The target is the metallopeptidase ImmA from Lachnospiraceae.

Target sequence: MRKNQIKNTVNDLIETYGTRNPYLLASYLDVTIQYGDLGELQGCYMKIWDKKFIYINDRIEDDKLRDTVVAHELAHSIMHNEDYYFFSYGKQFQSNKTEIEAHTFAAELLIPDETIIEHPGYTLDQLSSLTGYAERLVSFKRL

Starting binder sequence: RTVKEEVQAYVAAIRKWKRIRDNSTSKREKISLKIKIKLAFQEVEAFIRANGKEELFYLVDAVR

Predicted starting complex, target first:
């Protein structure tokens, strides 16, 4: 899926449900979020008997990181057909196509275009400080 | 299929996933199946409660 198609998917969700909040979007889309010990993984998406689950590592203490992982796994529930995906942010940022698409989706959902447009000339570091999101996530945002 | 027969089918699937997990040499597959099995137990228990057949929990407990 091309990056402009991913942005369109995100914008359609926001228009349909009236929110960028990945927790509310998961609820509206019948995706159940649960928390538990995932060891070194930060999150996963899983489909079991046609029910969709996002599982988030309960060791995550940073709210922005947690939101990022939720949005990333939500992308898999919407755009990807496999029964499960695993995520470990920061260490194992994979070049796999489906993972790149999930990161792009999360960046587009969590960072409004207005944030970029209203801060022309800001570096990734400055945008990261402004938003609280990791530089790596900000790097996937496109206009 | 009766509710009991559906529960038995769900339990059979869980038992199969436990065997695959225990025989796997892949750490990722083992973690995946650990989570899948946990969620599957939650779903079969929700199915039993939704049908008002809580007496069937003994079938789930047999594979826990």

All structures and outcomes here are computed rather than measured, so read every effect on binding as a prediction.

The first design changes S to L at position 32, in the binder's second helix, where the serine rests against target Y84 and F86. Compared with the starting design, predicted binding is far better. The pose shifts, and the leucine lies against target L41, C44 and M46. Binder R28 and I31 reach target L41 and L38, respectively, while some contacts lapse, including the salt bridge from binder E43 to target K51. A nonpolar side chain probably suits this greasy patch better than a small hydroxyl does. The mutation is carried forward.

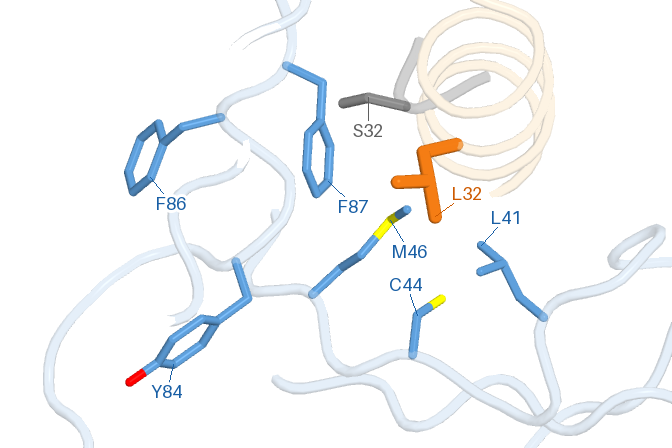
S to L at binder position 32, with the old side chain in gray, the new one in orange, and target residues including L41, C44, M46, Y84 and F86 in blue. Here and below, any dashes link polar atoms that lie close in one sampled model; the description keeps to bonds found in a majority of the models.

The next design changes L to Y at position 32, where the leucine touches target L41, C44 and M46. The mutation compromises predicted affinity relative to the best design so far. Of those partners the tyrosine keeps only M46, although the salt bridge from binder E43 to target K51 returns. A flat ring with a polar tip may fit this patch less well than a branched aliphatic group. Leucine stays.

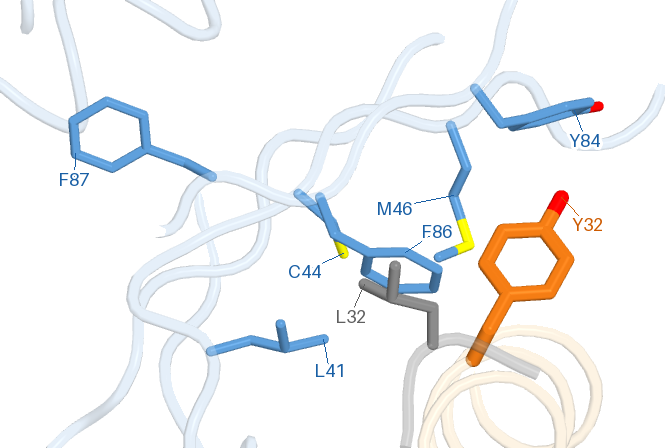
L to Y at binder position 32, near target L41, C44, M46, Y84 and F86.

Binder E43 lies against target W49, K51 and F53, and this design changes E to W at position 43. Modeled binding moves sharply downward from the best design so far. The tryptophan still meets target W49 and K51 and forms a hydrogen bond to D50, but it loses F53. The indole is probably too bulky to settle where the glutamate sits, and the mutation is dropped.

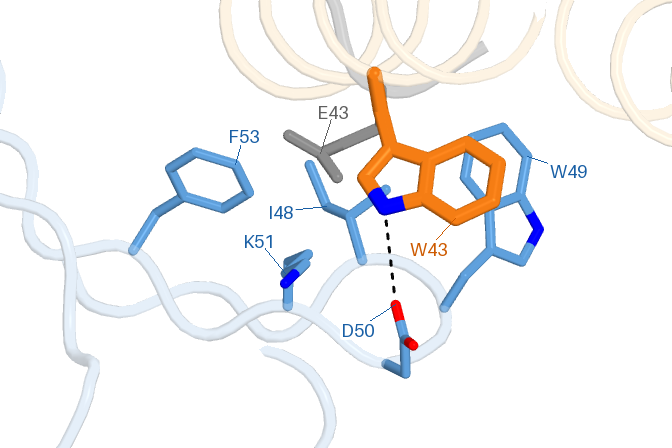
E to W at binder position 43, with target W49, D50, K51 and F53.

Changing L to F at position 39 replaces a side chain that contacts target I48, F53 and Y55. With this mutation, predicted binding suffers. The phenylalanine keeps those neighbors and also reaches target Q34 and M46, so lost contacts cannot explain the result. The site may prefer leucine's compact shape, since touching more of a target need not mean fitting it better. L39 is retained.

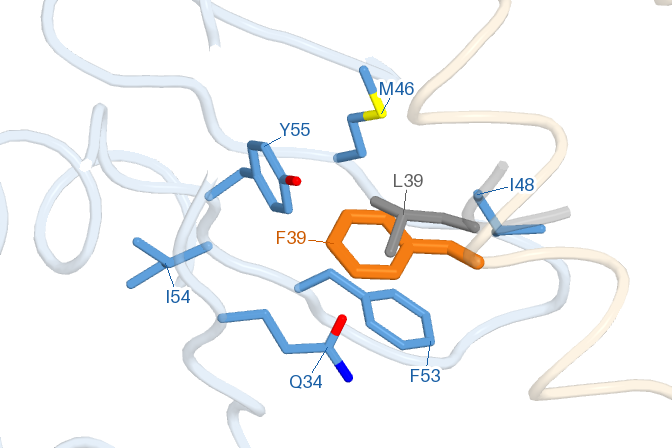
L to F at binder position 39, among target Q34, M46, I48, F53 and Y55.

The mutation Q to E at position 42 alters a residue that hydrogen bonds to target Q34. This variant is predicted to be a weaker binder than the best design so far. The glutamate only grazes target Q34, and the hydrogen bond from binder K38 to target Y55 also disappears. An amide can both donate and accept hydrogen bonds, whereas a carboxylate only accepts and costs more to strip of water, which may explain the difference. Glutamine stays.

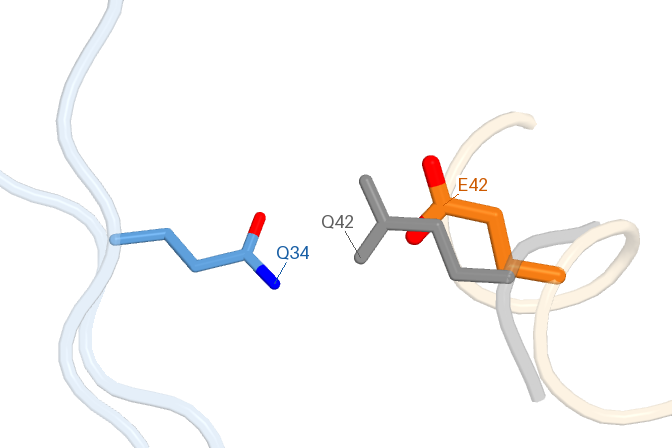
Q to E at binder position 42, beside target Q34.

Another design changes L to I at position 32, again replacing the leucine that meets target L41, C44 and M46. Against the best design so far, computed binding is about equivalent. The isoleucine keeps target L41 and trades the others for Y84 and F86. The patch seems to accept a medium-sized aliphatic side chain in more than one arrangement. The design keeps leucine.

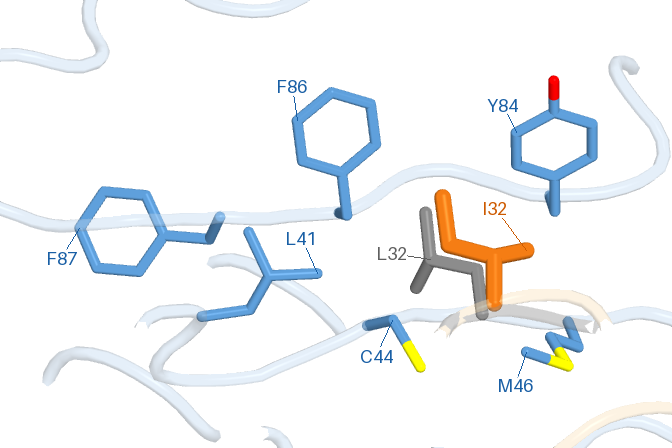
L to I at binder position 32, with target L41, C44, M46, Y84 and F86.

Changing R to D at position 28 reverses the charge of a residue that leans on target L41. The mutation largely spares predicted affinity. The aspartate also touches target L41, which suggests that neither arginine's length nor its positive charge matters much here. R28 remains.

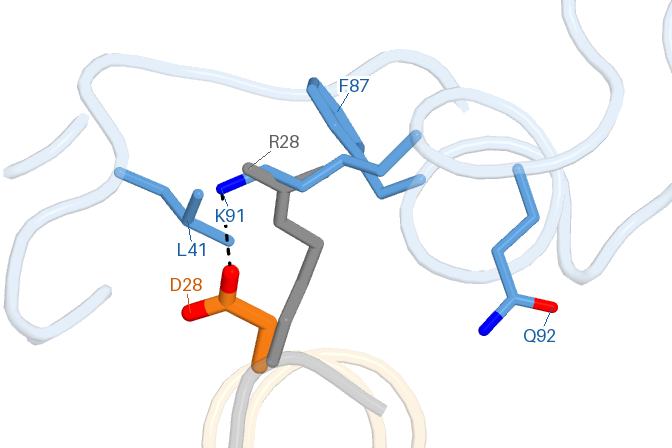
R to D at binder position 28, near target L41, F87, K91 and Q92.

Binder I35 nestles against target L38, M46 and Y55, and the next design changes I to M at position 35. In the model, binding falls far below that of the best design so far. The methionine has the same partners, but binder K38 loses its hydrogen bond to target Y55, while binder R28 gains target F93. Isoleucine branches close to the backbone, and its short, stiff shape may seat the helix in a way that a longer side chain cannot. Isoleucine is kept.

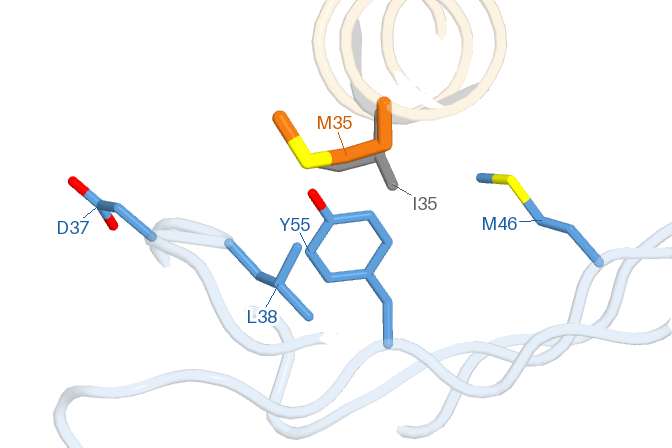
I to M at binder position 35, among target D37, L38, M46 and Y55.

The mutation L to N at position 32 puts an amide in place of the side chain touching target L41, C44 and M46. Here, predicted binding suffers greatly. The pose shifts, leaving the asparagine against target M46, Y84 and F86, and binder R28, I31 and E43 lose touch with target L41, L38 and K51, respectively. Because asparagine is close to leucine in size, polarity is the likely problem: a largely nonpolar patch offers an amide little in return for the water it gives up. Leucine stays.

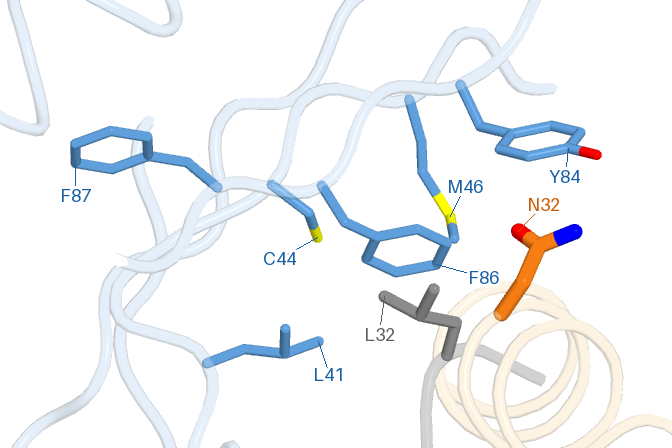
L to N at binder position 32, near target L41, C44, M46, Y84 and F86.

The next design changes I to W at position 31, where the isoleucine contacts target L38. The variant is expected to be a much weaker binder than the best design so far. The tryptophan spreads across the target loop at D37, L38 and G39, and binder R28 loses target L41. The large ring may keep this part of the helix from lying snugly against the loop. The mutation is not kept.

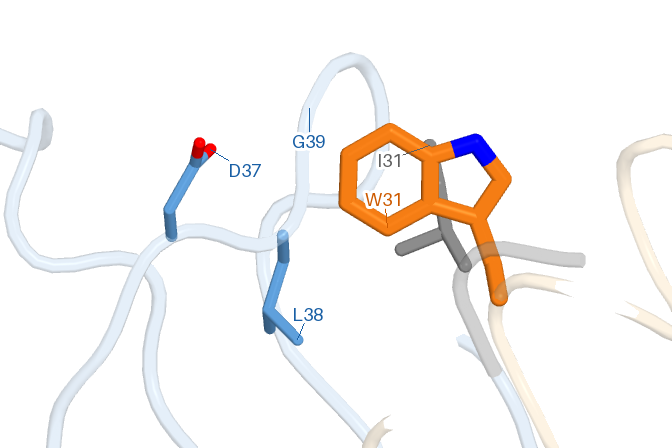
I to W at binder position 31, beside target D37, L38 and G39.

Changing K to R at position 34 replaces a lysine that makes no consistent contact with the target. Set against the best design so far, predicted binding is better. The arginine forms a hydrogen bond to the backbone of target D37. Both side chains are positive, so the gain probably comes from arginine's longer reach and its broad, hydrogen-donating guanidinium group. R34 is carried forward alongside L32.

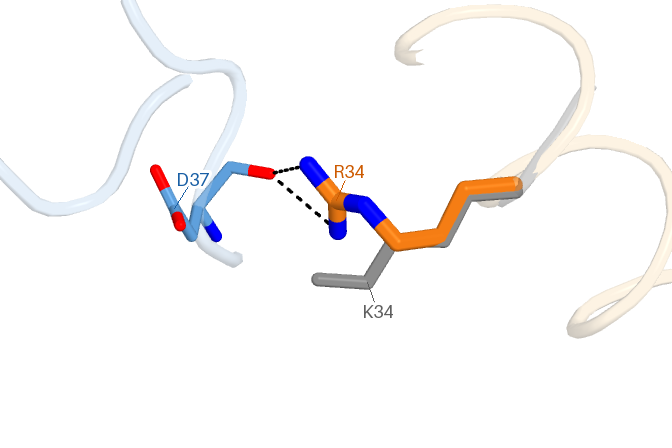
K to R at binder position 34, beside target D37.

In the best design so far, binder E43 touches target W49, K51 and F53 and again forms a salt bridge with K51. The next mutation is E to L at position 43. It boosts predicted affinity for the target. The leucine gives up the salt bridge but keeps those neighbors and adds target I48. Binder W17, R28 and V44 also gain contacts with target I48, F86 and W49, respectively. A modestly sized nonpolar group probably gains more on this surface than the charge pair, which must compete with water. L43 is carried forward.

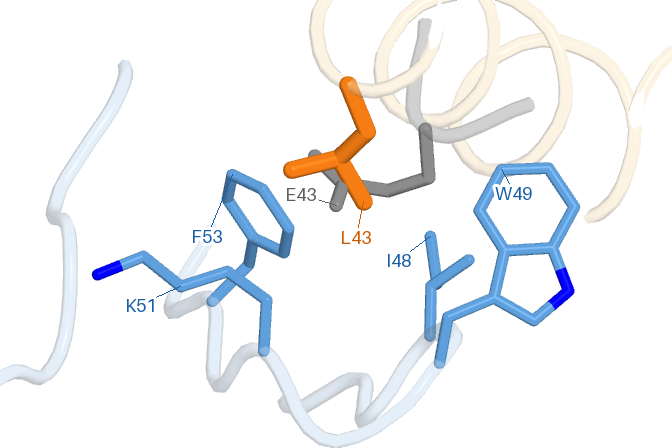
E to L at binder position 43, among target I48, W49, K51 and F53.

The mutation I to F at position 35 places a ring where the isoleucine meets target L38, M46 and Y55. Modeled binding moves steeply downward from the best design so far. The phenylalanine keeps target L38 and Y55 but leaves M46 for G36 and D37. Binder L32 loses target L41, binder K36 moves from target M46 to a hydrogen bond with Y84, and the bond from binder K38 to target Y55 breaks. As with methionine, a longer side chain appears to unsettle its neighbors. Isoleucine stays.

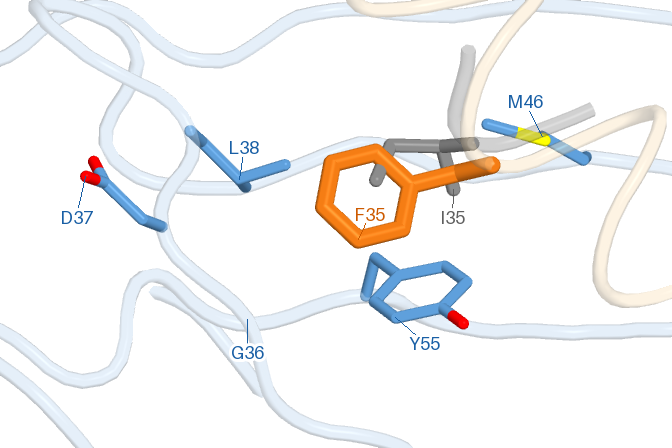
I to F at binder position 35, with target G36, D37, L38, M46 and Y55.

Binder R28 now lies along target L41, F86 and F93, and this design changes R to W at position 28. Predicted binding is essentially unaffected. The tryptophan touches target L41 and S88 and gives up both phenylalanines, which suggests that the particular contacts made from this position count for little. Arginine is retained.

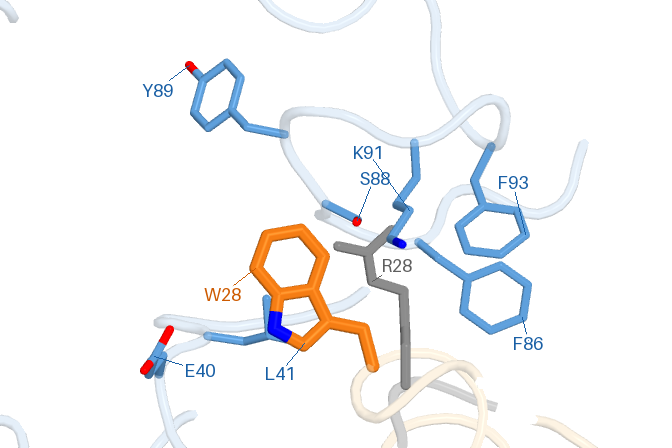
R to W at binder position 28, near target L41, F86, S88 and F93.

Changing V to A at position 44 shortens a side chain that rests on target W49. The variant is predicted to bind about as well as the best design so far. The alanine scarcely reaches target W49, and binder R28 and L32 both lose target F86. These contacts seem to be peripheral, perhaps because other binder residues still surround target W49. Valine stays.

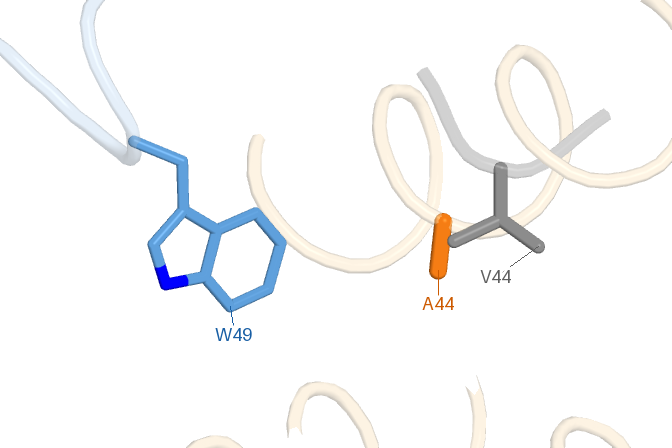
V to A at binder position 44, beside target W49.

The next design changes L to I at position 43, where the leucine contacts target I48, W49, K51 and F53. Relative to the best design so far, computed binding is roughly equivalent. The isoleucine keeps all of those partners, so moderate size and nonpolar character appear to matter more here than where the side chain branches. Leucine is kept.

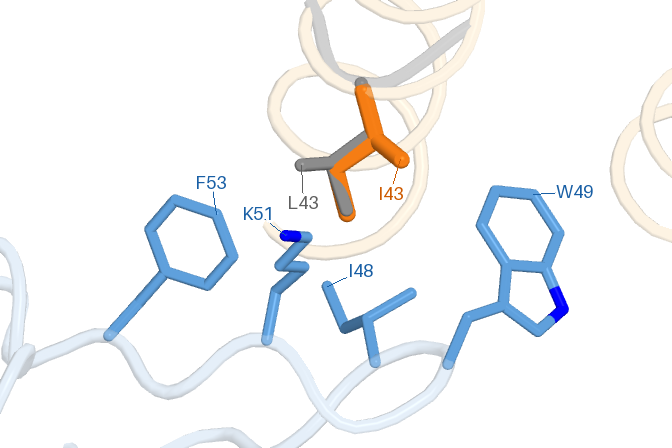
L to I at binder position 43, among target I48, W49, K51 and F53.

The mutation L to M at position 39 replaces the leucine lying against target I48, F53 and Y55. It lowers predicted affinity for the target. The methionine holds those contacts and extends to target Q34, as phenylalanine does. The contacts alone do not explain the loss, but both results fit a site that prefers a shorter, branched side chain. L39 remains.

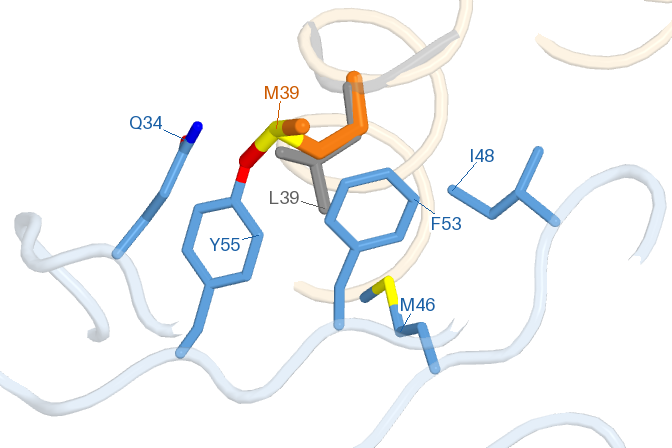
L to M at binder position 39, with target Q34, M46, I48, F53 and Y55.

Changing R to E at position 28 puts an acid in place of the arginine that touches target L41, F86 and F93. According to the model, binding moves neither clearly up nor down from the best design so far. The glutamate only brushes target L41. Since both the charge and most of the contact can change with so little effect, this position probably contributes little. Arginine stays.

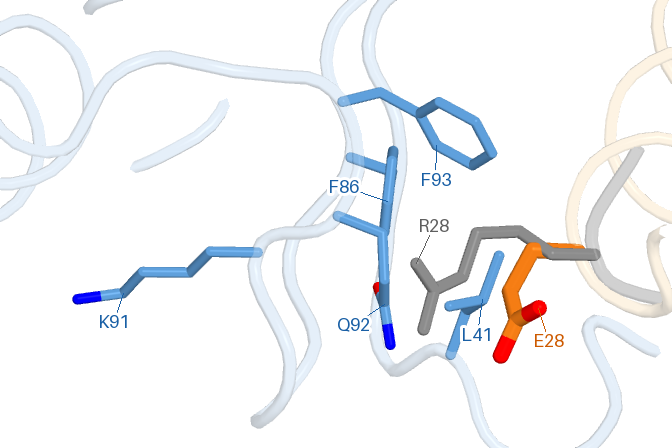
R to E at binder position 28, near target L41, F86, K91, Q92 and F93.

The best design overall combines S to L at position 32, K to R at position 34 and E to L at position 43. It is predicted to bind far better than the starting design, and its interface is modeled with confidence.

Final binder sequence: RTVKEEVQAYVAAIRKWKRIRDNSTSKREKILLRIKIKLAFQLVEAFIRANGKEELFYLVDAVR

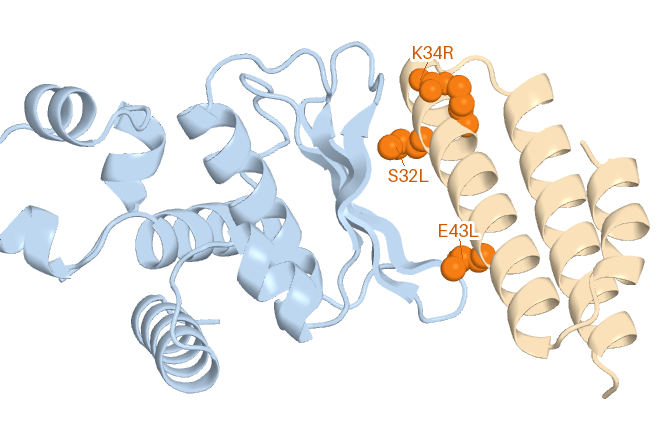
The whole final complex, with the target in pale blue, the binder in pale orange, and the side chains that differ from the starting design as orange spheres.

Against this target, the predictions favor a helix that presents a stripe of medium-sized, branched aliphatic side chains at binder positions 31, 32, 35, 39 and 43. Leucine or isoleucine suits position 32, beside target L41, and position 43, against target I48, W49, K51 and F53. Among the residues tried, isoleucine does best at positions 31 and 35, both touching target L38, and leucine does best at position 39, over target I48, F53 and Y55.

Alongside that stripe, the predictions favor side chains able to donate hydrogen bonds: arginine at position 34 for the backbone of target D37, and glutamine at position 42 for target Q34. The bond from binder K38 to target Y55 is missing in several poorer designs and may be worth preserving, although no mutation tests it directly. Binder Y10, I14 and W17 meet target W49 from the first helix and are likewise untested. Position 28 tolerates acidic, basic and aromatic residues, and position 44 tolerates alanine.

The predictions disfavor aromatic rings along the stripe, methionine at positions 35 and 39, small polar residues at position 32, and glutamate at positions 42 and 43. They favor a side chain that fits its site over a larger one that merely touches more of the target.